# Reading a minibinder's interface with a lipocalin

The starting design is a 77-residue minibinder that lays two helices and a short strand against a lipocalin family protein from Flavobacteriaceae.

Target, possibly one domain of the protein: MKKFNFLFIALTLVLTACSSDDNDNSNDPGDVNGELIGIWDAVDVLYSGDTVIEVAGQTIVTDFVGESYDVDFTLEFSENPNEFVSEGQYSVELTSTTLGQEQVFDVPNLEFVGDGTWTRDGSQLTTVSNGDEGTMTILELTNTTLRLRYQTVEVINNQGTLNTTTIDLETIYSRM

Starting binder: QREEIRKFFAFLVDRFVEIFLRLRDTDDPEERRELLRELNRVARAMIVYQILTADRPFGHVSISDDRLYALFFPRFR

Backbone model:
Amino acid sequence: MKKFNFLFIALTLVLTACSSDDNDNSNDPGDVNGELIGIWDAVDVLYSGDTVIEVAGQTIVTDFVGESYDVDFTLEFSENPNEFVSEGQYSVELTSTTLGQEQVFDVPNLEFVGDGTWTRDGSQLTTVSNGDEGTMTILELTNTTLRLRYQTVEVINNQGTLNTTTIDLETIYSRM
Amino acid sequence: QREEIRKFFAFLVDRFVEIFLRLRDTDDPEERRELLRELNRVARAMIVYQILTADRPFGHVSISDDRLYALFFPRFR
Repeated sequence: MKKFNFLFIALTLVLTACSSDDNDNSNDPGDVNGELIGIWDAVDVLYSGDTVIEVAGQTIVTDFVGESYDVDFTLEFSENPNEFVSEGQYSVELTSTTLGQEQVFDVPNLEFVGDGTWTRDGSQLTTVSNGDEGTMTILELTNTTLRLRYQTVEVINNQGTLNTTTIDLETIYSRM
Repeated sequence: QREEIRKFFAFLVDRFVEIFLRLRDTDDPEERRELLRELNRVARAMIVYQILTADRPFGHVSISDDRLYALFFPRFR
């Protein structure tokens, strides 16, 4: 099963004119030596993804990118025991393209809540919440900044139509 | 409620496929324009599904049923 991450990197370069300049070339392990414990204020949530539908010998792709606005949520890590709590809300503006047709639209006021346990192995952070385990990559952890990346791919067979949905999510936090 | 949202996504995919097949087969420029417009609306709803249902390691979107319905059916009202 292949990830579509290389295509996403190319799209990220296109978005550089609209968002932060990049070429942050992937991570330096030294950038993850800060303290995870504490309360983190979310700064930005960056989305990219696509849905690939295979039908009648053709492949149809709807892709999207998005960036949050009106961000107001927090993530707290504690230890002994290792627990996290998150809560708050944010909105997202999305740009999508299907068969050459572009549209821009919003998903406003997404309320975000969660709690569970965590473990860490180097740059990999694993959480368990309601019995669901998730693993993400710490891209940066300093005294003031936490940057996380989460990728997921879901394949759904819908009565013989194969749908592959890919989401790449990057969240950026500042220590409170 | 996840089961209901997944069934709705399956409906959106079926609708997407139906519109695409008609779009491929039509010679009428007016019908093609209308089909593209409708395809775009279905694609939007599919993206809203992805945003609302994506697994997140720190939790999930908490949203009322009425708002969830409005996000998936903005055109159908």

Helix 1 runs from around target E154 and N158 toward V55 and I60. Helix 2 crosses target F64 and F105, ending with binder F58 among target L75, F77 and F84. The binder's strand pairs with the backbone of target E111 and V113.

Every structure here is computed, and every effect rests on a predicted assessment of the interface, with nothing measured. Each step modifies the best design so far.

## The helices and the end of helix 2

Binder V17 rests on target V55, binder L39 on target T98 and L99, and binder A54 grazes target I167. What is your call on V17A+L39P+A54E: keep, cut or indifferent?

Cut; predicted binding is far worse. The new glutamate hydrogen-bonds to target T152 but sits near the like charge of target E154, and the proline loses target T98. Charge repulsion and a proline-strained helix are both plausible causes.

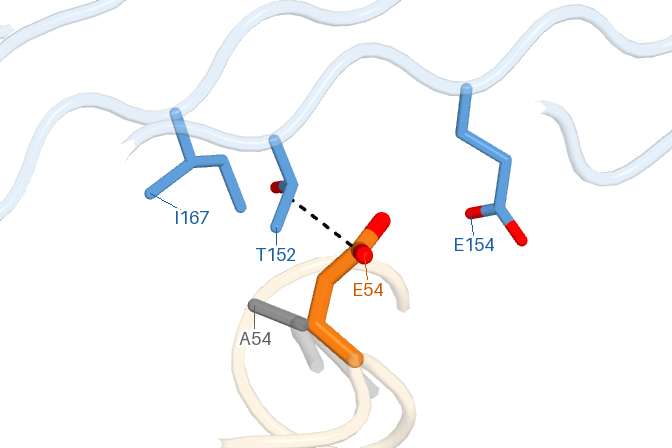
A54E beside target T152, E154 and I167, with the old side chain gray, the new one orange and target residues blue. Only one of the repeated predictions is pictured each time, with dashes for its possible hydrogen bonds; only those that persist from model to model count as bonds in the text.

Binder F20 lies against target Q58, I60 and L99, binder I47 against target T62, F64, L94 and F105, and binder V17 against target V55. Your verdict on V17T+F20A+I47Y?

Detrimental, in the prediction. The threonine still meets target V55, but the alanine retains only target I60. The tyrosine hydrogen-bonds to target T62 while giving up L94 and F105, which may be a poor trade for hydrophobic packing.

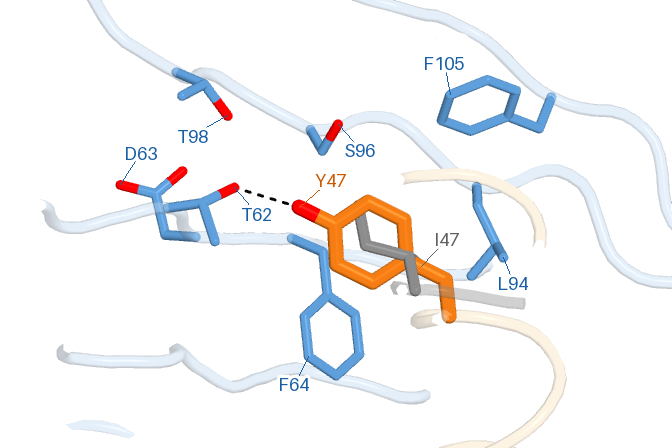
I47Y among target T62, F64, L94, S96 and F105.

Binder I51 touches target Y47 and L94. Binder P57 meets target M136 and Y150 and makes a backbone hydrogen bond to target T127, while binder H60 pairs with the backbone of target V113. How does I51Y+P57V+H60L affect binding?

Modelled binding strength decreases, and the pose shifts. The tyrosine hydrogen-bonds to target Y90, the valine keeps only target Y150, and the leucine settles against target L75, F84 and M136. Losing the backbone bonds may outweigh this new packing.

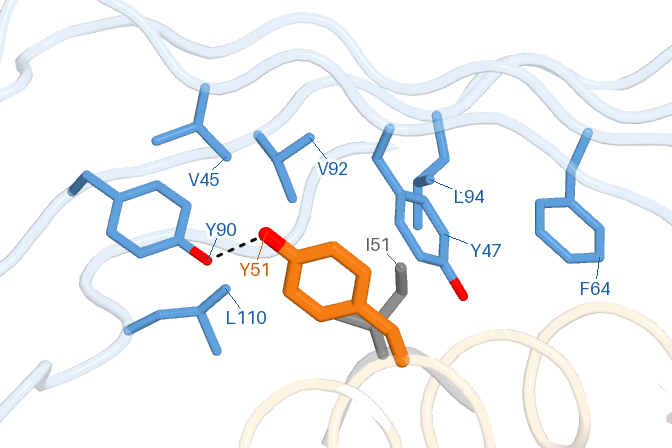
I51Y near target Y47, Y90, V92, L94 and L110.

Binder D55 only brushes target Y150, binder R56 leans on target F112, and binder F20 covers target Q58, I60 and L99. Would F20D+D55F+R56M be preferred over the best design so far?

No; they are predicted to bind about equally. The phenylalanine finds a broad patch including target Y90, F112 and L169, the methionine meets target D132, and the aspartate keeps only target I60. Gains and losses may cancel, or each may matter little.

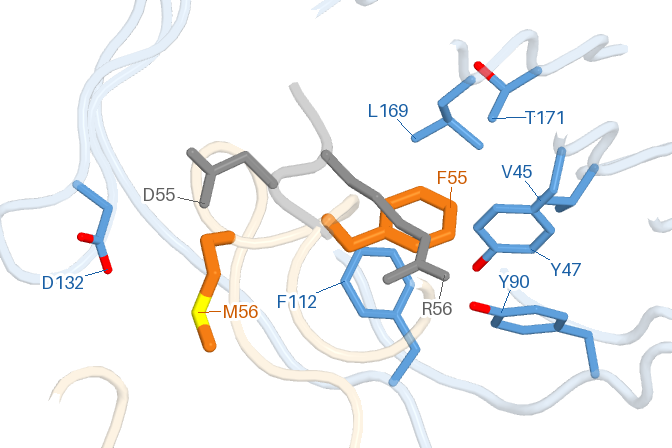
D55F+R56M near target Y90, F112, D132 and L169, with the old binder laid onto the new pose.

Binder D14 hydrogen-bonds to target N158, binder M46 touches target T51, and binder F58 fills a pocket lined by target L75, F77, F84 and M136, among others. Would you keep D14Y+M46H+F58Y, cut it, or shrug?

Cut it; computed binding worsens, and the starting design still leads. The histidine stays on target T51, but position 14 loses its hydrogen bond. Binder Y58 bonds to target T171 and leaves target F77 and F84, suggesting that a hydroxyl suits the oily part of the pocket poorly.

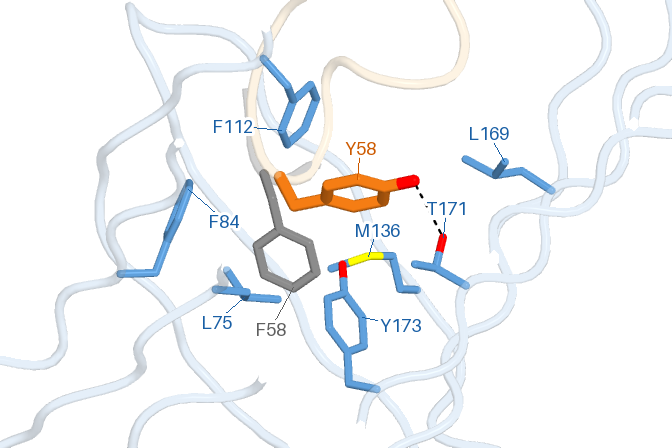
F58Y among target L75, F84, F112, M136 and T171.

Binder N40 lies against target Q103 and makes a backbone hydrogen bond to it, while binder F58 occupies that same pocket. What is the verdict on N40S+F58M?

Beneficial, by prediction, and both substitutions are carried forward. The serine preserves the backbone bond, and the methionine contacts target L75, F77, F84, T127 and M136. Nearby, binder R56 gains a hydrogen bond to target Y90. A flexible nonpolar chain may fit the pocket more comfortably, though neither substitution is tested alone.

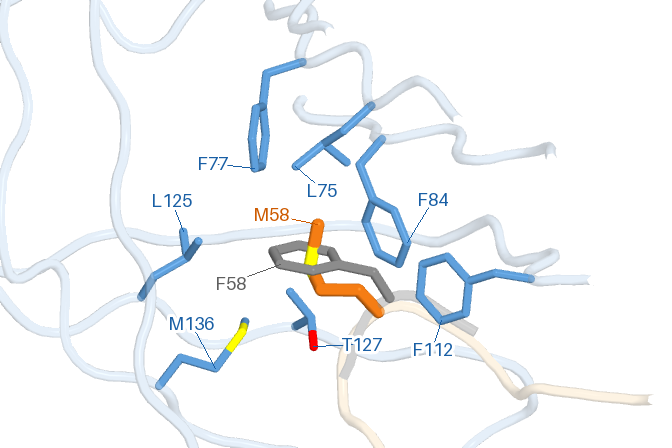
F58M among target L75, F77, F84, T127 and M136.

## Helix 1 and the surroundings of the strand

Binder F16 contacts target I53, I60 and T98; binder F20 contacts target V55, Q58, I60 and L99; binder I63 contacts target L110. What does F16M+F20Y+I63L do to binding strength?

Essentially nothing, as modelled, so these substitutions are left behind. The methionine keeps the same partners, the tyrosine hydrogen-bonds to target Q58, and the leucine adds target V107. These side chains probably do much the same job as the old ones.

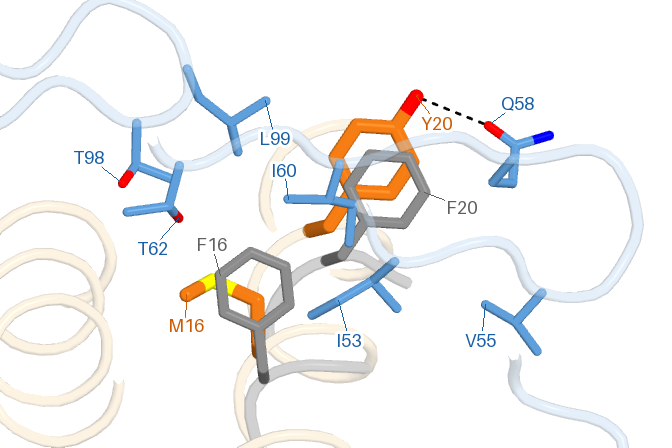
F16M+F20Y beside target I53, Q58, I60, T98 and L99.

Binder F9 sits on target I156, binder L21 skims target A56, and binder I47 meets target T62, F64 and F105. Would you choose F9N+L21K+I47T over the best design so far?

No, the existing design is expected to bind better. The asparagine hardly reaches target I156, and the lysine has no stable partner. The threonine hydrogen-bonds to target T51 but loses F105. All three substitutions make a hydrophobic side chain polar, and lost packing is the likely cost.

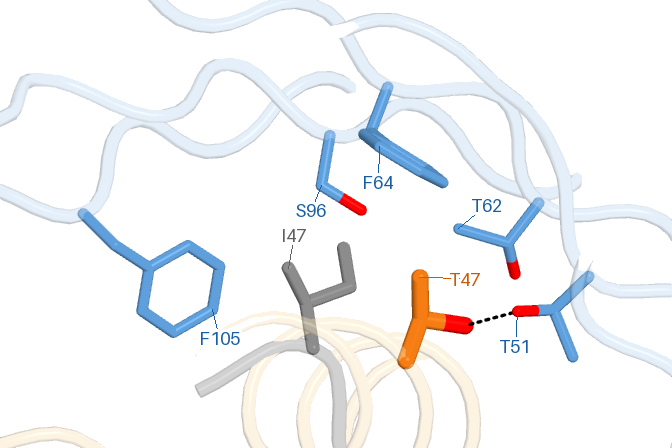
I47T near target T51, T62, F64 and F105.

Binder A54 lightly touches target T152 and I167, binder G59 brushes target F112 through G114, and binder H60 pairs with target V113. Keep, cut or indifferent for A54K+G59Y+H60A?

Cut; predicted binding weakens. The pose moves, with the lysine against target E154 and the tyrosine among target F112, M136, Y150 and L169. The alanine no longer pairs with target V113. Since alanine can make the same backbone bonds as histidine, the bulky neighbor may be displacing the strand.

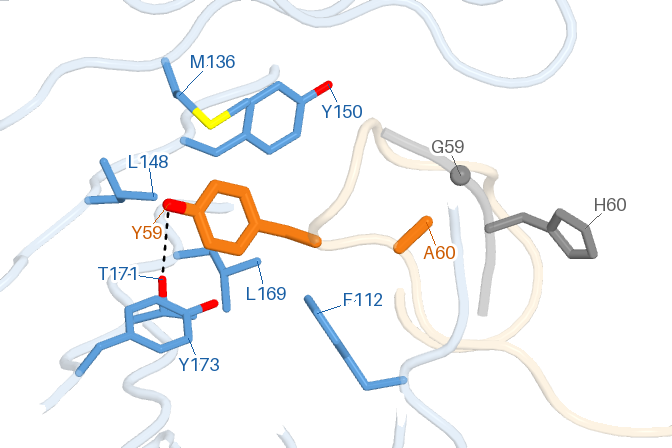
G59Y+H60A near target F112, M136, Y150 and T171, with the old binder laid onto the new pose.

Binder V13 touches target N158 and T161, binder L36 touches target L99 and Q101, and binder H60 bonds to the backbone of target V113. How do you judge V13I+L36M+H60D?

Beneficial, as computed, making this the best design so far. The isoleucine adds target N163, the methionine keeps the same partners, and the aspartate preserves the strand pairing. Elsewhere, binder R2 gains a salt bridge to target D132, and binder A10 and D14 regain hydrogen bonds to target N158. Helix 1 may be better seated, though the credit belongs to the set.

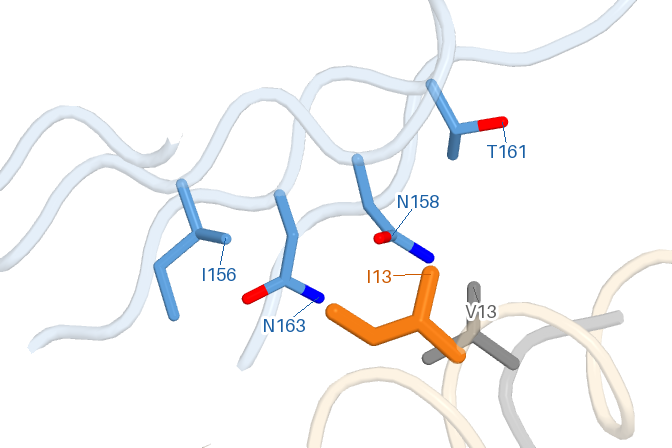
V13I beside target I156, N158, T161 and N163.

Binder V17 rests on target V55. Binder M46 makes only glancing contact with target T51, I53 and N163, as does binder G59 with target F112 through G114 and S129. What impact does V17L+M46I+G59E have?

Predicted binding strength falls sharply. The binder cannot be placed reliably, so there are no new contacts to explain the loss. One guess is that the turn into the strand needs glycine's small size and backbone freedom.

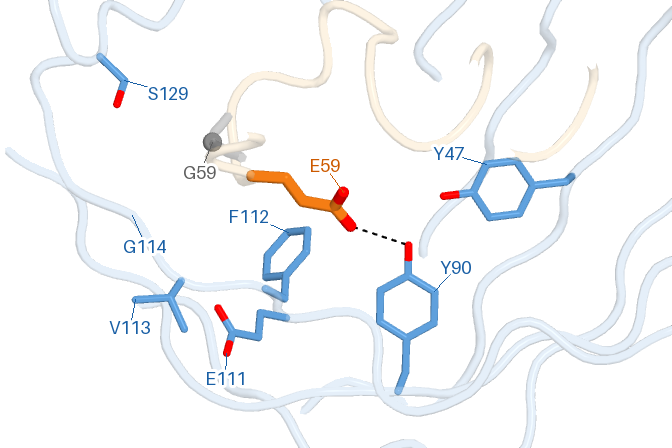
G59E with target F112, V113, G114 and S129.

## Helix 2, the paired strand and the rim

Binder A10 and S40 make backbone hydrogen bonds to target N158 and Q103, respectively, while binder A43 just reaches target T62, T98 and Q103. Would A10I+S40L+A43S be preferred for engaging the target?

Yes, it is predicted to bind better, and all three substitutions stay. The isoleucine lies against target I156 and N158. The leucine keeps the backbone bond while nestling against target Q101 and Q103, and the serine remains peripheral. Added packing is the likely benefit, since even polar target residues offer carbon surfaces to rest on.

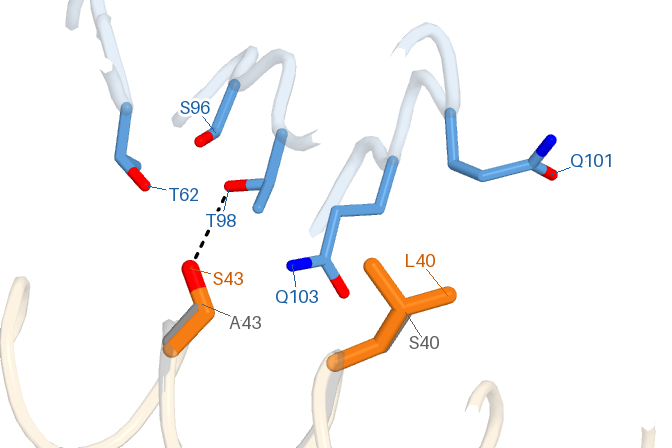
S40L+A43S near target T62, S96, T98, Q101 and Q103.

Binder I51 now contacts target Y47, F64 and L94, and binder V61 contacts target L110 and F112. Your call on I51V+V61L: keep, cut or indifferent?

Cut; modelled binding worsens. The shorter valine loses target F64, while the leucine keeps the same partners. A gap at position 51 could be responsible, as could leucine's weaker preference for a strand at 61.

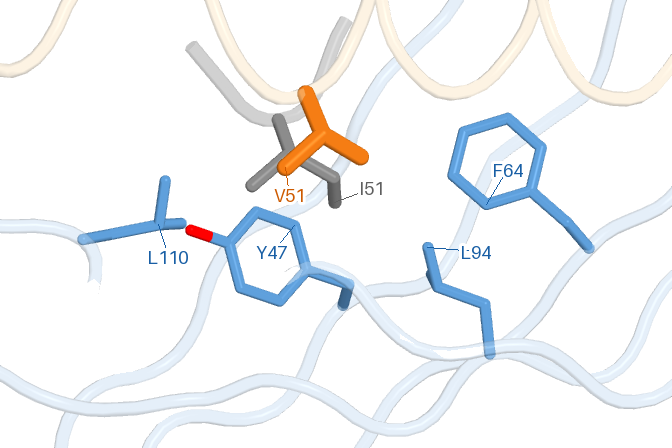
I51V among target Y47, F64, L94 and L110.

Binder D27 has no lasting target contact, binder V61 lies on target L110 and F112, and binder S62 pairs with the backbone of target E111. What verdict does D27T+V61L+S62R earn?

Detrimental, according to the prediction. The threonine stays out of contact, the arginine keeps the pairing and adds target V113, and the leucine loses target F112. V61L also appears in the previous step, which casts suspicion on it without isolating it.

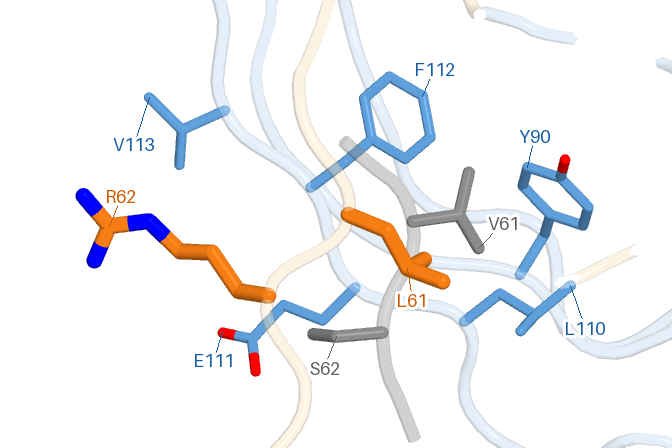
V61L+S62R beside target L110, E111, F112 and V113.

Binder R2 forms a salt bridge with target D132, and binder V17 touches target V55. How does R2P+V17T change binding strength?

Predicted strength is about the same, so the pair is not adopted. The proline loses the salt bridge, while the threonine, shaped like valine, stays on target V55. That salt bridge, at the very start of the helix, probably contributes little.

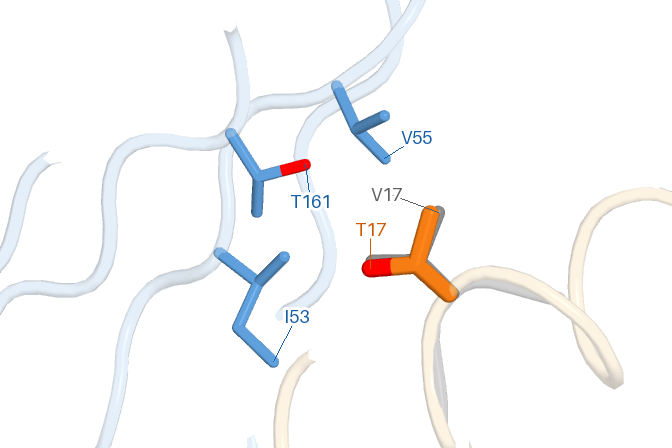
V17T near target I53, V55 and T161.

## The whole interface

The best design overall carries A10I+V13I+L36M+N40L+A43S+F58M+H60D, with position 40 having passed through serine. It is predicted to bind far better than the start, through a confidently modelled interface.

Final binder: QREEIRKFFIFLIDRFVEIFLRLRDTDDPEERRELMRELLRVSRAMIVYQILTADRPMGDVSISDDRLYALFFPRFR

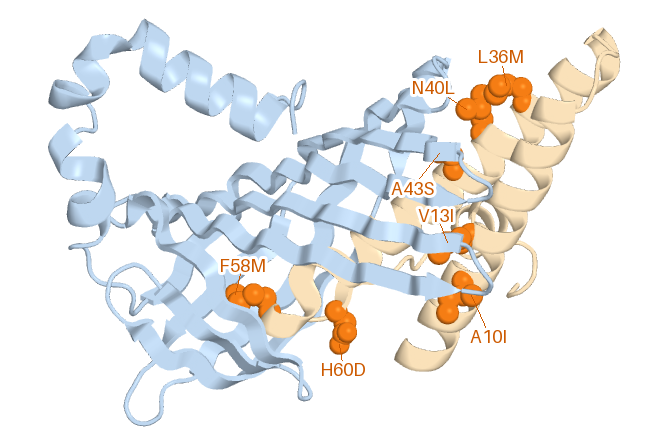
The final complex, with the target pale blue, the binder pale orange and side chains that differ from the start as orange spheres.

What does this target want from a binder? Because substitutions come in groups, each position's role is an inference. The predictions favor nonpolar packing along both helices: isoleucines at binder 10 and 13 near target I156, leucine at 40 against target Q101 and Q103, and isoleucines at 47 and 51 over target F64 and L94. At binder 58, they favor a nonpolar side chain such as methionine for the pocket around target L75, F84 and M136.

They also favor intact backbone pairing between binder 60 and 62 and target V113 and E111, with glycine at binder 59, aspartate accepted at 60 and valine at 61. Binder positions 2, 16 and 20 appear more forgiving, and 17 tolerates threonine.

The predictions argue against proline in the middle of helix 2, a charge at binder 54, hydroxyl-bearing replacements at 47 or 58, and bulk at 59. They give little reason to trade hydrophobic packing or strand pairing for a new side-chain hydrogen bond.